User: The target is a bAvd-like domain-containing protein from Eubacteriales, possibly just one domain of it: MQQEKFKVIGYIRNLINNVDKNLENFPKKDIEIKNRIRNSSYDLLELAYEANTTEDDGIKISIINKCIAKAKIIDFLVNLSYEKQIINNKRYIKFGESIDEIIKYLVGWKKSIKNQ

The starting design is an 81-residue minibinder: MKLTKEEARRMAEDVVESGSSEVIIAYASLFGDNPSTSPDLLSTVFDNLEFALGANERGEMDDETLAELVQTRFTILGRAN

Predicted complex (target, then binder):
Amino acid sequence: MQQEKFKVIGYIRNLINNVDKNLENFPKKDIEIKNRIRNSSYDLLELAYEANTTEDDGIKISIINKCIAKAKIIDFLVNLSYEKQIINNKRYIKFGESIDEIIKYLVGWKKSIKNQ
Amino acid sequence: MKLTKEEARRMAEDVVESGSSEVIIAYASLFGDNPSTSPDLLSTVFDNLEFALGANERGEMDDETLAELVQTRFTILGRAN
């Protein structure tokens, strides 16, 4: 069904809000990591909107795969931020949960297209 | 299901040592009726378990955080369908 795409857009918007709220105190030496997380989260939302407005199923699936790749690089950058001790345990767990939910719903969206 | 710290470590160790998506799925089935079989989600969870277990073994992540990470990731996997 179409419920997965509505959920994933909501989860991506929530990720962007959490990035704005929880990454504001990055050390200046690590600011590029913060910028890449923020910009990648915006790219992820843009790709999700592009997939939603695309009618060709093959192209739509290709764009959703790019969304998954973008979510995975955000996940890596969050791991790196934790390893550098920039974000605490609670933030690390919350970001990881958010990213897994996004990937879960992207996969569900892709599967729903293939089953039509 | 609620994991103790020891159970969570054992699960993370089993997954990472096996490198097997079947082990991940088997553990995920304890957390929900329809565990994910998607390579995209399974590989992400594997990568995070490997990272977290490594950080825990180096003393950078405490046992409570490891347990919470394992709990949340498998809860998501078990309810993915």

Where do they meet?

Model: All structures and binding outcomes here are computed, not measured. The binder's third and fourth helices and nearby loops lie across a helical face of the target. Binder F51, M61 and L69 cover a patch formed by target Y82, Y92 and I93, while binder L41 and T44 rest on target I103. Charged target residues, including K72, D100, E101 and K110, border these surfaces.

User: The first candidate is E60Q/A80V. Both sit in loops, where E60 grazes target Y82 and A80 rests on target K104. What happens?

Model: Predicted affinity rises, making this the incumbent, the design that further edits build on. Q60 lies against target Y82 and hydrogen-bonds to its backbone, while V80 only brushes target K104. Binder R58 also gains a salt bridge to target E83. Removing a negative charge near E83 may help, though the edits are not tested separately here.

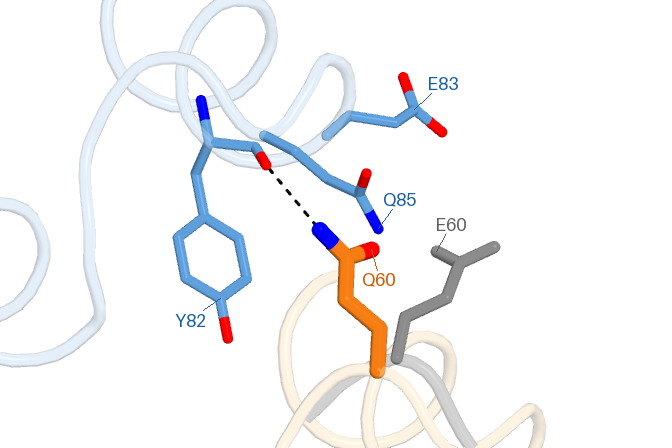
E60Q beside target Y82 and E83, with the old side chain gray, the new one orange and target residues blue. Each close-up shows one of several predicted models, with close polar atoms joined by dashes; only those that persist from model to model count as bonds in the text.

User: What about A55E/I76K? A55 in helix 3 just reaches target Y82, and I76 in helix 4 lies against target E97, D100, E101 and K104.

Model: Predicted affinity falls sharply, and no reliable bound arrangement emerges. Glutamate might be repelled by target E83, or lysine might fit less well than isoleucine, but neither can be singled out.

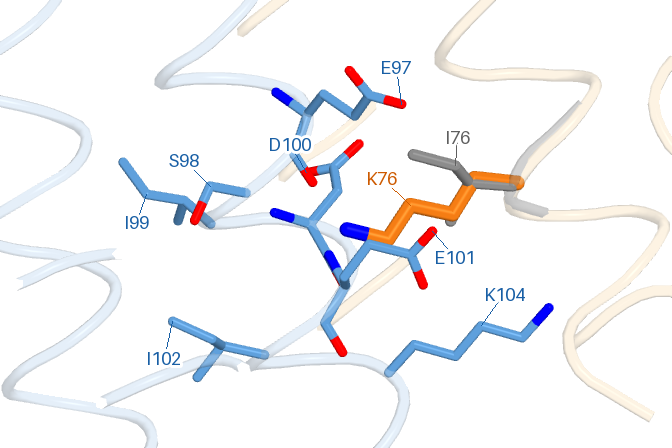
I76K laid onto the earlier design's pose, near target E97, D100, E101 and K104.

User: D40 in helix 3 touches target I68, forms a salt bridge with target K110 and makes a backbone hydrogen bond to target K72. What does D40G do?

Model: Predicted affinity falls. Glycine keeps only faint contact with target K72 and I103. The lost packing and charge pairing probably matter, and glycine may also loosen the helix.

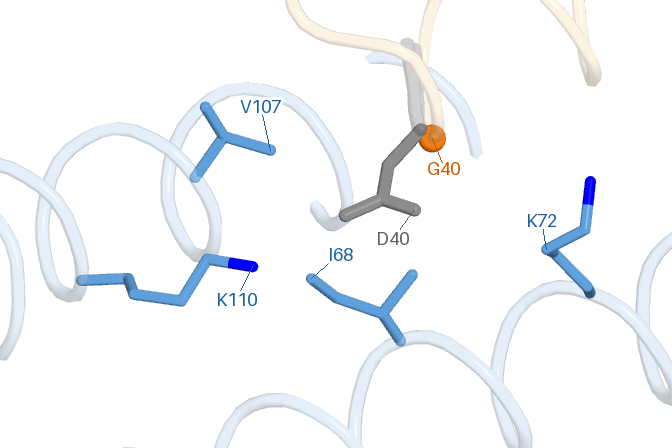
D40G with target I68, K72 and K110.

User: And T44V/E68T/R73K? T44 hydrogen-bonds to target K72 and touches target I103. In helix 4, E68 rests on target I93, while R73 bonds to the backbone of target G96 and pairs with target D100.

Model: There is a large fall in predicted affinity, with no trustworthy placement of the binder. Valine lacks threonine's hydroxyl, and lysine cannot reproduce arginine's spread of hydrogen bonds. Either could contribute, as could E68T.

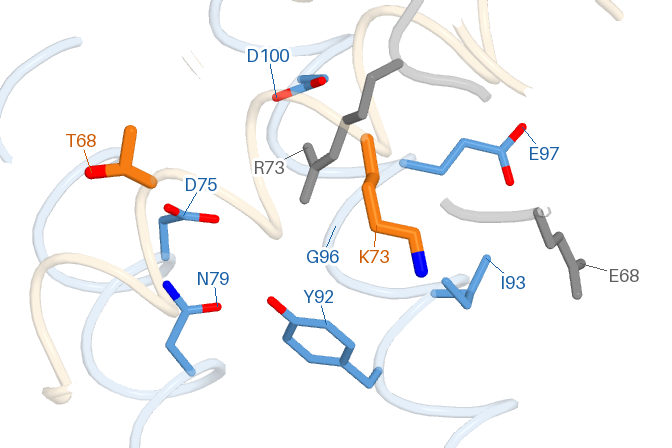
R73K and E68T overlaid on the earlier pose, with target I93, G96 and D100.

User: How does T44N fare alone, replacing that same contact with target K72 and I103?

Model: Predicted affinity is essentially unchanged, so the incumbent keeps T44. Asparagine still touches target I103 but hydrogen-bonds to target D100, and binder Q60 gains a bond to the backbone of target E83. One polar contact seems to substitute for another.

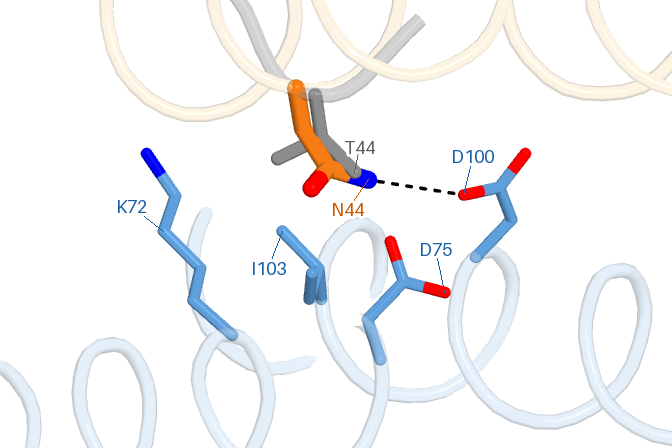
T44N among target K72, D100 and I103.

User: Consider T44E/M61Y/L77Q. Besides T44, it changes loop residue M61, which lies on target Y82 and Y92, and L77 in helix 4, which skims target K104.

Model: Predicted affinity falls steeply, and the complex is too uncertain to read contacts from. Glutamate would sit near target D75 and D100, and a rigid tyrosine may not fit where methionine does. Both explanations are inferences.

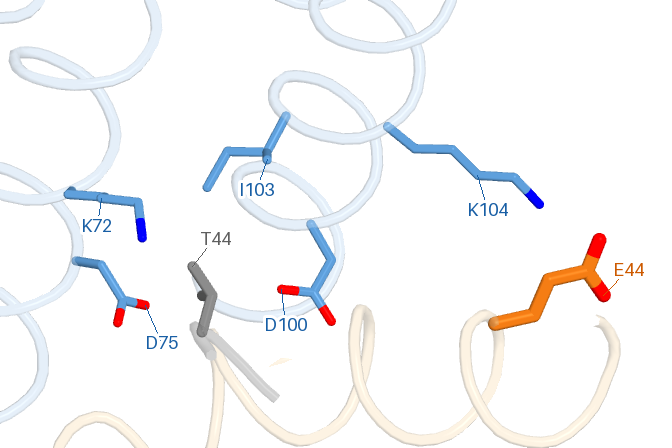
T44E placed on the earlier pose, near target K72, D75 and D100.

User: What if A55, with its slight touch on target Y82, takes the edit A55M?

Model: Predicted affinity rises, and A55M joins the incumbent. Methionine settles against target Y82 and E83. Its longer, nonpolar side chain probably covers surface that alanine leaves open. That apparently outweighs binder T44 losing its hydrogen bond to target K72 and binder Q60 losing its hold on target Y82.

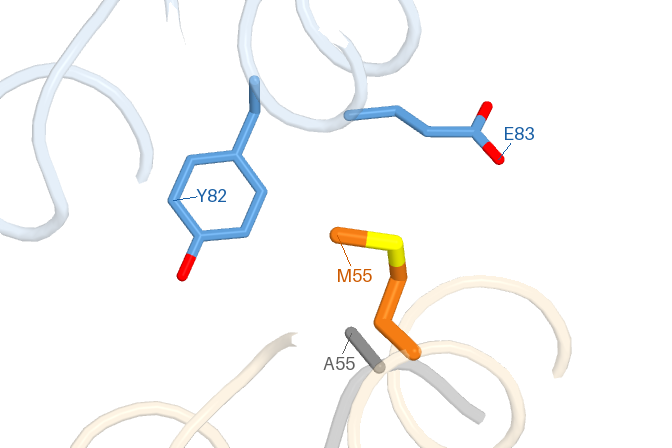
A55M beside target Y82 and E83.

User: How about E68I/I76K? E68 touches target I93. I76 lies across target E97, D100 and E101, with a backbone hydrogen bond to target K104.

Model: Predicted affinity falls a long way. I68 still touches target I93, and K76 forms a salt bridge with target E101 but gives up its other partners. Binder S38 and M61 also lose contact with target V107 and Y92, respectively. A new charge pair seemingly cannot replace broad packing, although E68I may share the blame.

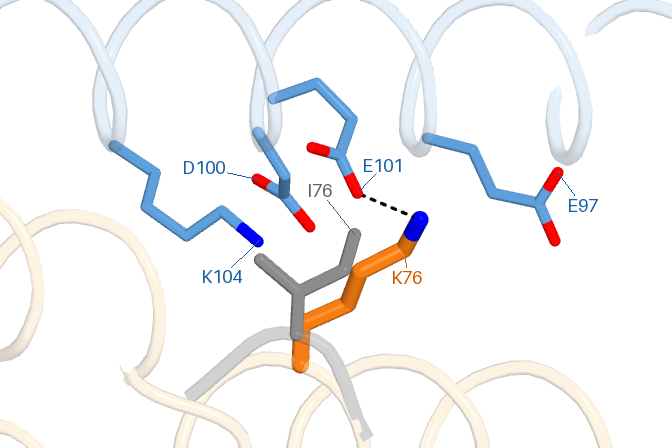
I76K with target E97, D100, E101 and K104.

User: In I24A/S43L/F51R, I24 in helix 2 has no lasting target contact. In helix 3, S43 hydrogen-bonds to target K72, and F51 nestles among target N79, Y82, E83 and Y92. What follows?

Model: A sharp fall in predicted affinity. The binder shifts, and none of the new residues holds a stable contact with the target. Losing the aromatic ring and the serine's bond is a likely cause, and I24A might also disturb the binder's fold.

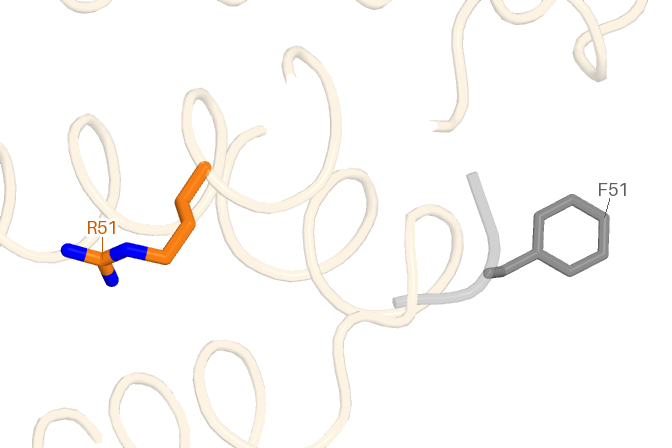
F51R with the old binder laid onto the new pose and no target residue near enough to draw.

User: Take D40A/F51E/R79A. D40 now pairs with target K72 and K110, F51 sits by target Y82 and Y92, and loop residue R79 pairs with target E101.

Model: Predicted affinity falls heavily, leaving no dependable model of the complex. The edits remove salt-bridging side chains and put an acid near target E83, so several losses may add up.

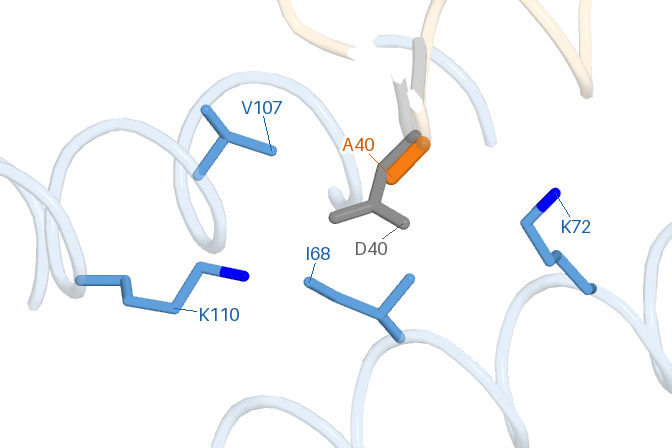
D40A near target I68, K72 and K110.

User: What of F51R/Q60E/I76A? F51 and I76 hold the contacts just described, while Q60 only brushes target Y82 and E83.

Model: Predicted affinity falls far below the incumbent's, and the binding geometry is unresolved. Stripping nonpolar packing from both interface helices is a plausible reason, though the added negative charge could also count.

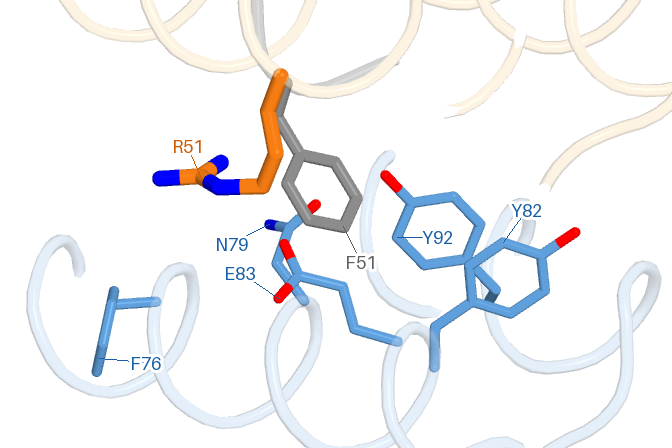
F51R with target N79, Y82, E83 and Y92.

User: T72 in helix 4 rests against target E97. What does T72V do?

Model: Predicted affinity falls sharply, with no convincing bound position. Valine is about threonine's size, so the hydroxyl may matter beside this acidic surface. The contacts do not explain so large an effect.

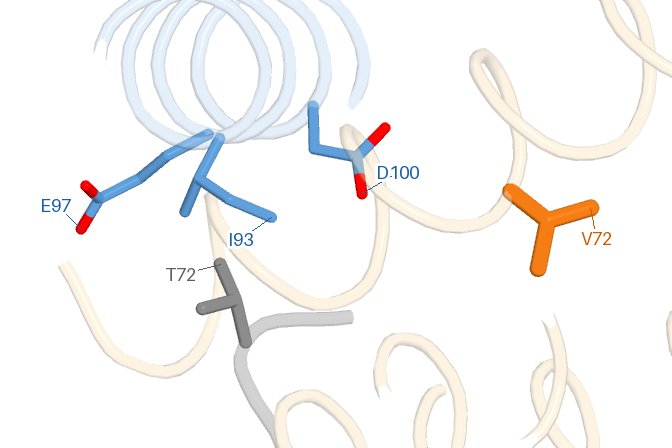
T72V laid onto the earlier pose, near target I93, E97 and D100.

User: And D62L/E68R? Loop residue D62 grazes target N89, and E68 lies on target I93.

Model: The fall in predicted affinity is large, and the binder cannot be placed reliably. These modest contacts offer little explanation. Both edits remove acids, which might unsettle the loop and helix 4.

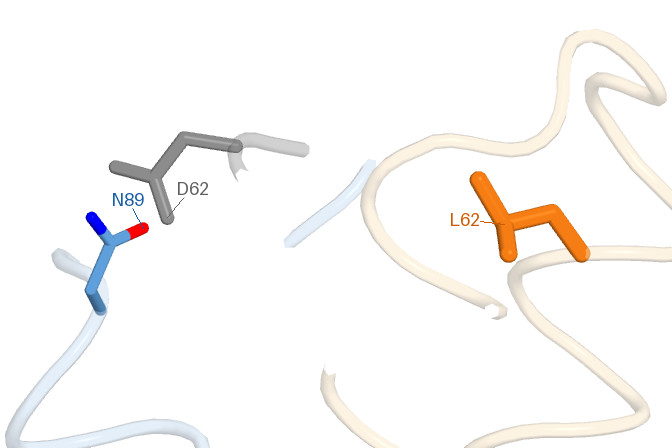
D62L overlaid on the earlier pose beside target N89.

User: F51Y/M61F/E68I changes F51 and M61, both against target Y82 and Y92, plus E68 on target I93. How does it do?

Model: Predicted affinity falls steeply, without a credible arrangement to inspect. The tyrosine patch may lack room for an added hydroxyl or another ring, but E68I could also be responsible.

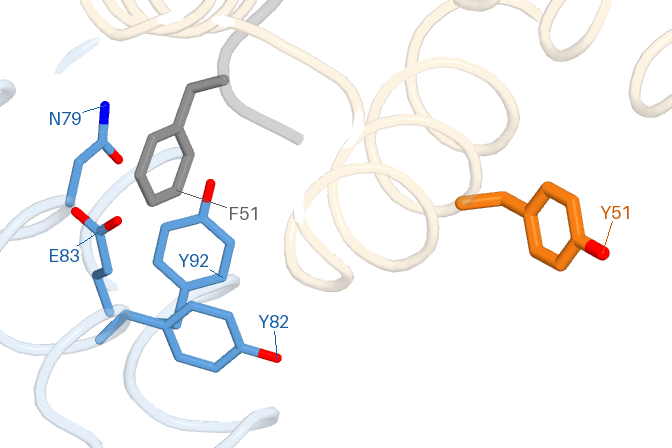
F51Y placed on the earlier pose among target N79, Y82, E83 and Y92.

User: What about Q60K/L69V/I76V? Q60 skims target Y82 and E83, L69 in helix 4 touches target Y92 and I93, and I76 spans target E97, D100 and E101.

Model: Predicted affinity rises, and all three edits enter the incumbent. K60 remains a light contact, and V69 keeps leucine's partners. V76 lets go of target E97 but retains the rest, including the backbone bond to target K104. The contacts show no clear cause. Lysine may suit nearby target E83, or the smaller valines may seat the helix better.

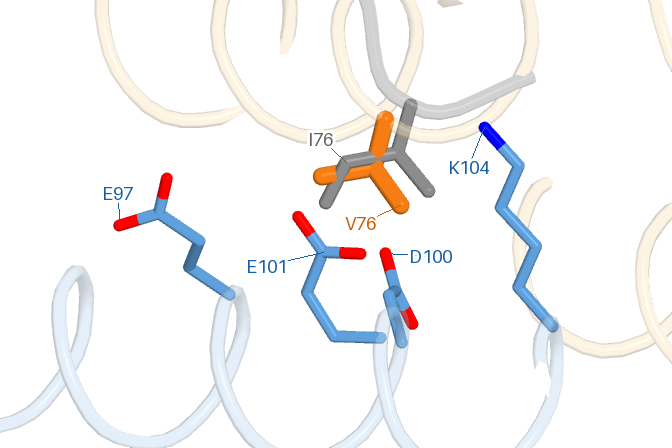
I76V with target E97, D100, E101 and K104.

User: In D14E/T44N/F74L, T44 touches target I103, while D14 in helix 1 and F74 in helix 4 make no consistent target contact. What is the result?

Model: Predicted affinity falls. N44 hydrogen-bonds to target D100 but no longer lies on target I103, and E14 and L74 stay off the interface. Despite some added packing elsewhere, binder R79 loses its salt bridge to target E101 and binder V76 its bond to target K104. Since T44N alone is neutral in an earlier incumbent, the other edits or the changed background may be responsible.

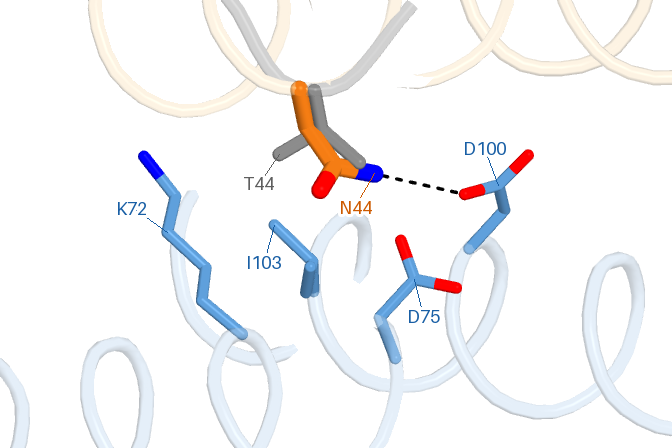
T44N near target D75, D100 and I103.

User: V80 only brushes target K104. What does V80A, restoring the starting residue, do?

Model: Predicted affinity holds about level, and the incumbent keeps V80. Alanine rests against target K104 again, to no evident benefit. This hints that E60Q matters more in the first candidate, though the background now differs.

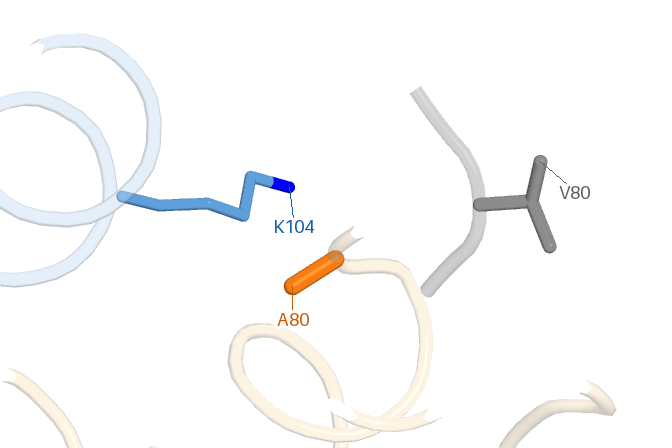
V80A beside target K104, with the old binder laid onto the new pose.

User: And S43T/F51L/R58N, all in helix 3? S43 bonds to target K72, F51 touches target N79, Y82, E83 and Y92, and R58 pairs with target E83.

Model: Predicted affinity falls. T43 preserves the hydrogen bond, but L51 reaches only target N79, and N58 has no stable partner. The missing ring and salt bridge are the likely costs, in unknown proportion.

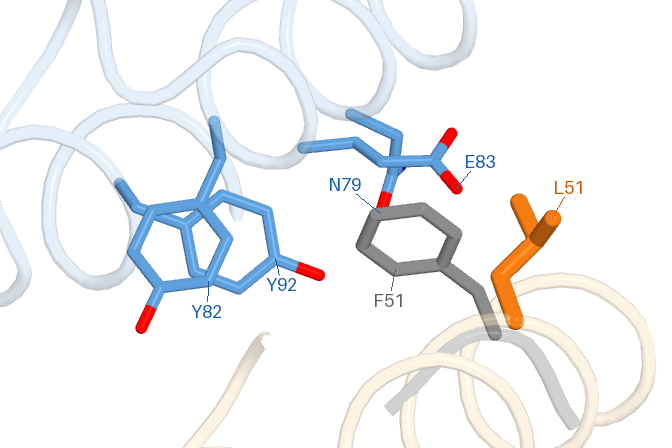
F51L with target N79, Y82, E83 and Y92.

User: Which design is best overall?

Model: The incumbent carrying A55M/Q60K/L69V/I76V/A80V, with a confidently modelled interface and predicted affinity far above that of the start. Its sequence is: MKLTKEEARRMAEDVVESGSSEVIIAYASLFGDNPSTSPDLLSTVFDNLEFALGMNERGKMDDETLAEVVQTRFTVLGRVN

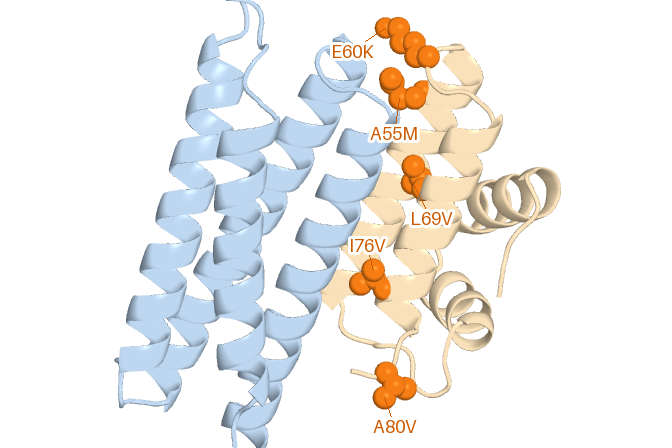
The whole final complex, with the target pale blue, the binder pale orange and side chains that differ from the start as orange spheres.

User: What does this target want from a binder?

Model: The predictions favor nonpolar cover over target Y82, Y92 and I93, supplied by binder F51, M55, M61 and V69. Methionine at 55 is the one gain isolated by a single edit. Every candidate replacing F51, M61 or E68 loses predicted affinity, though always with other edits present.

Around that patch, they favor matched polar groups: binder D40 with target K110, S43 with target K72, N48 with target D75 and N79, R58 with target E83, R73 with target D75 and D100, and R79 with target E101. Single edits support keeping aspartate at binder position 40 and threonine at 72. Position 76 suits a branched nonpolar residue despite its acidic neighbors, and 60 does well with glutamine or lysine. Position 80 accepts alanine or valine, and 44 takes threonine or, in at least one background, asparagine.

The predictions argue against glycine at binder position 40 and valine at 72. More tentatively, because those edits come in groups, they disfavor charges at 44, 51, 55 or 76 and aromatic rings at 61.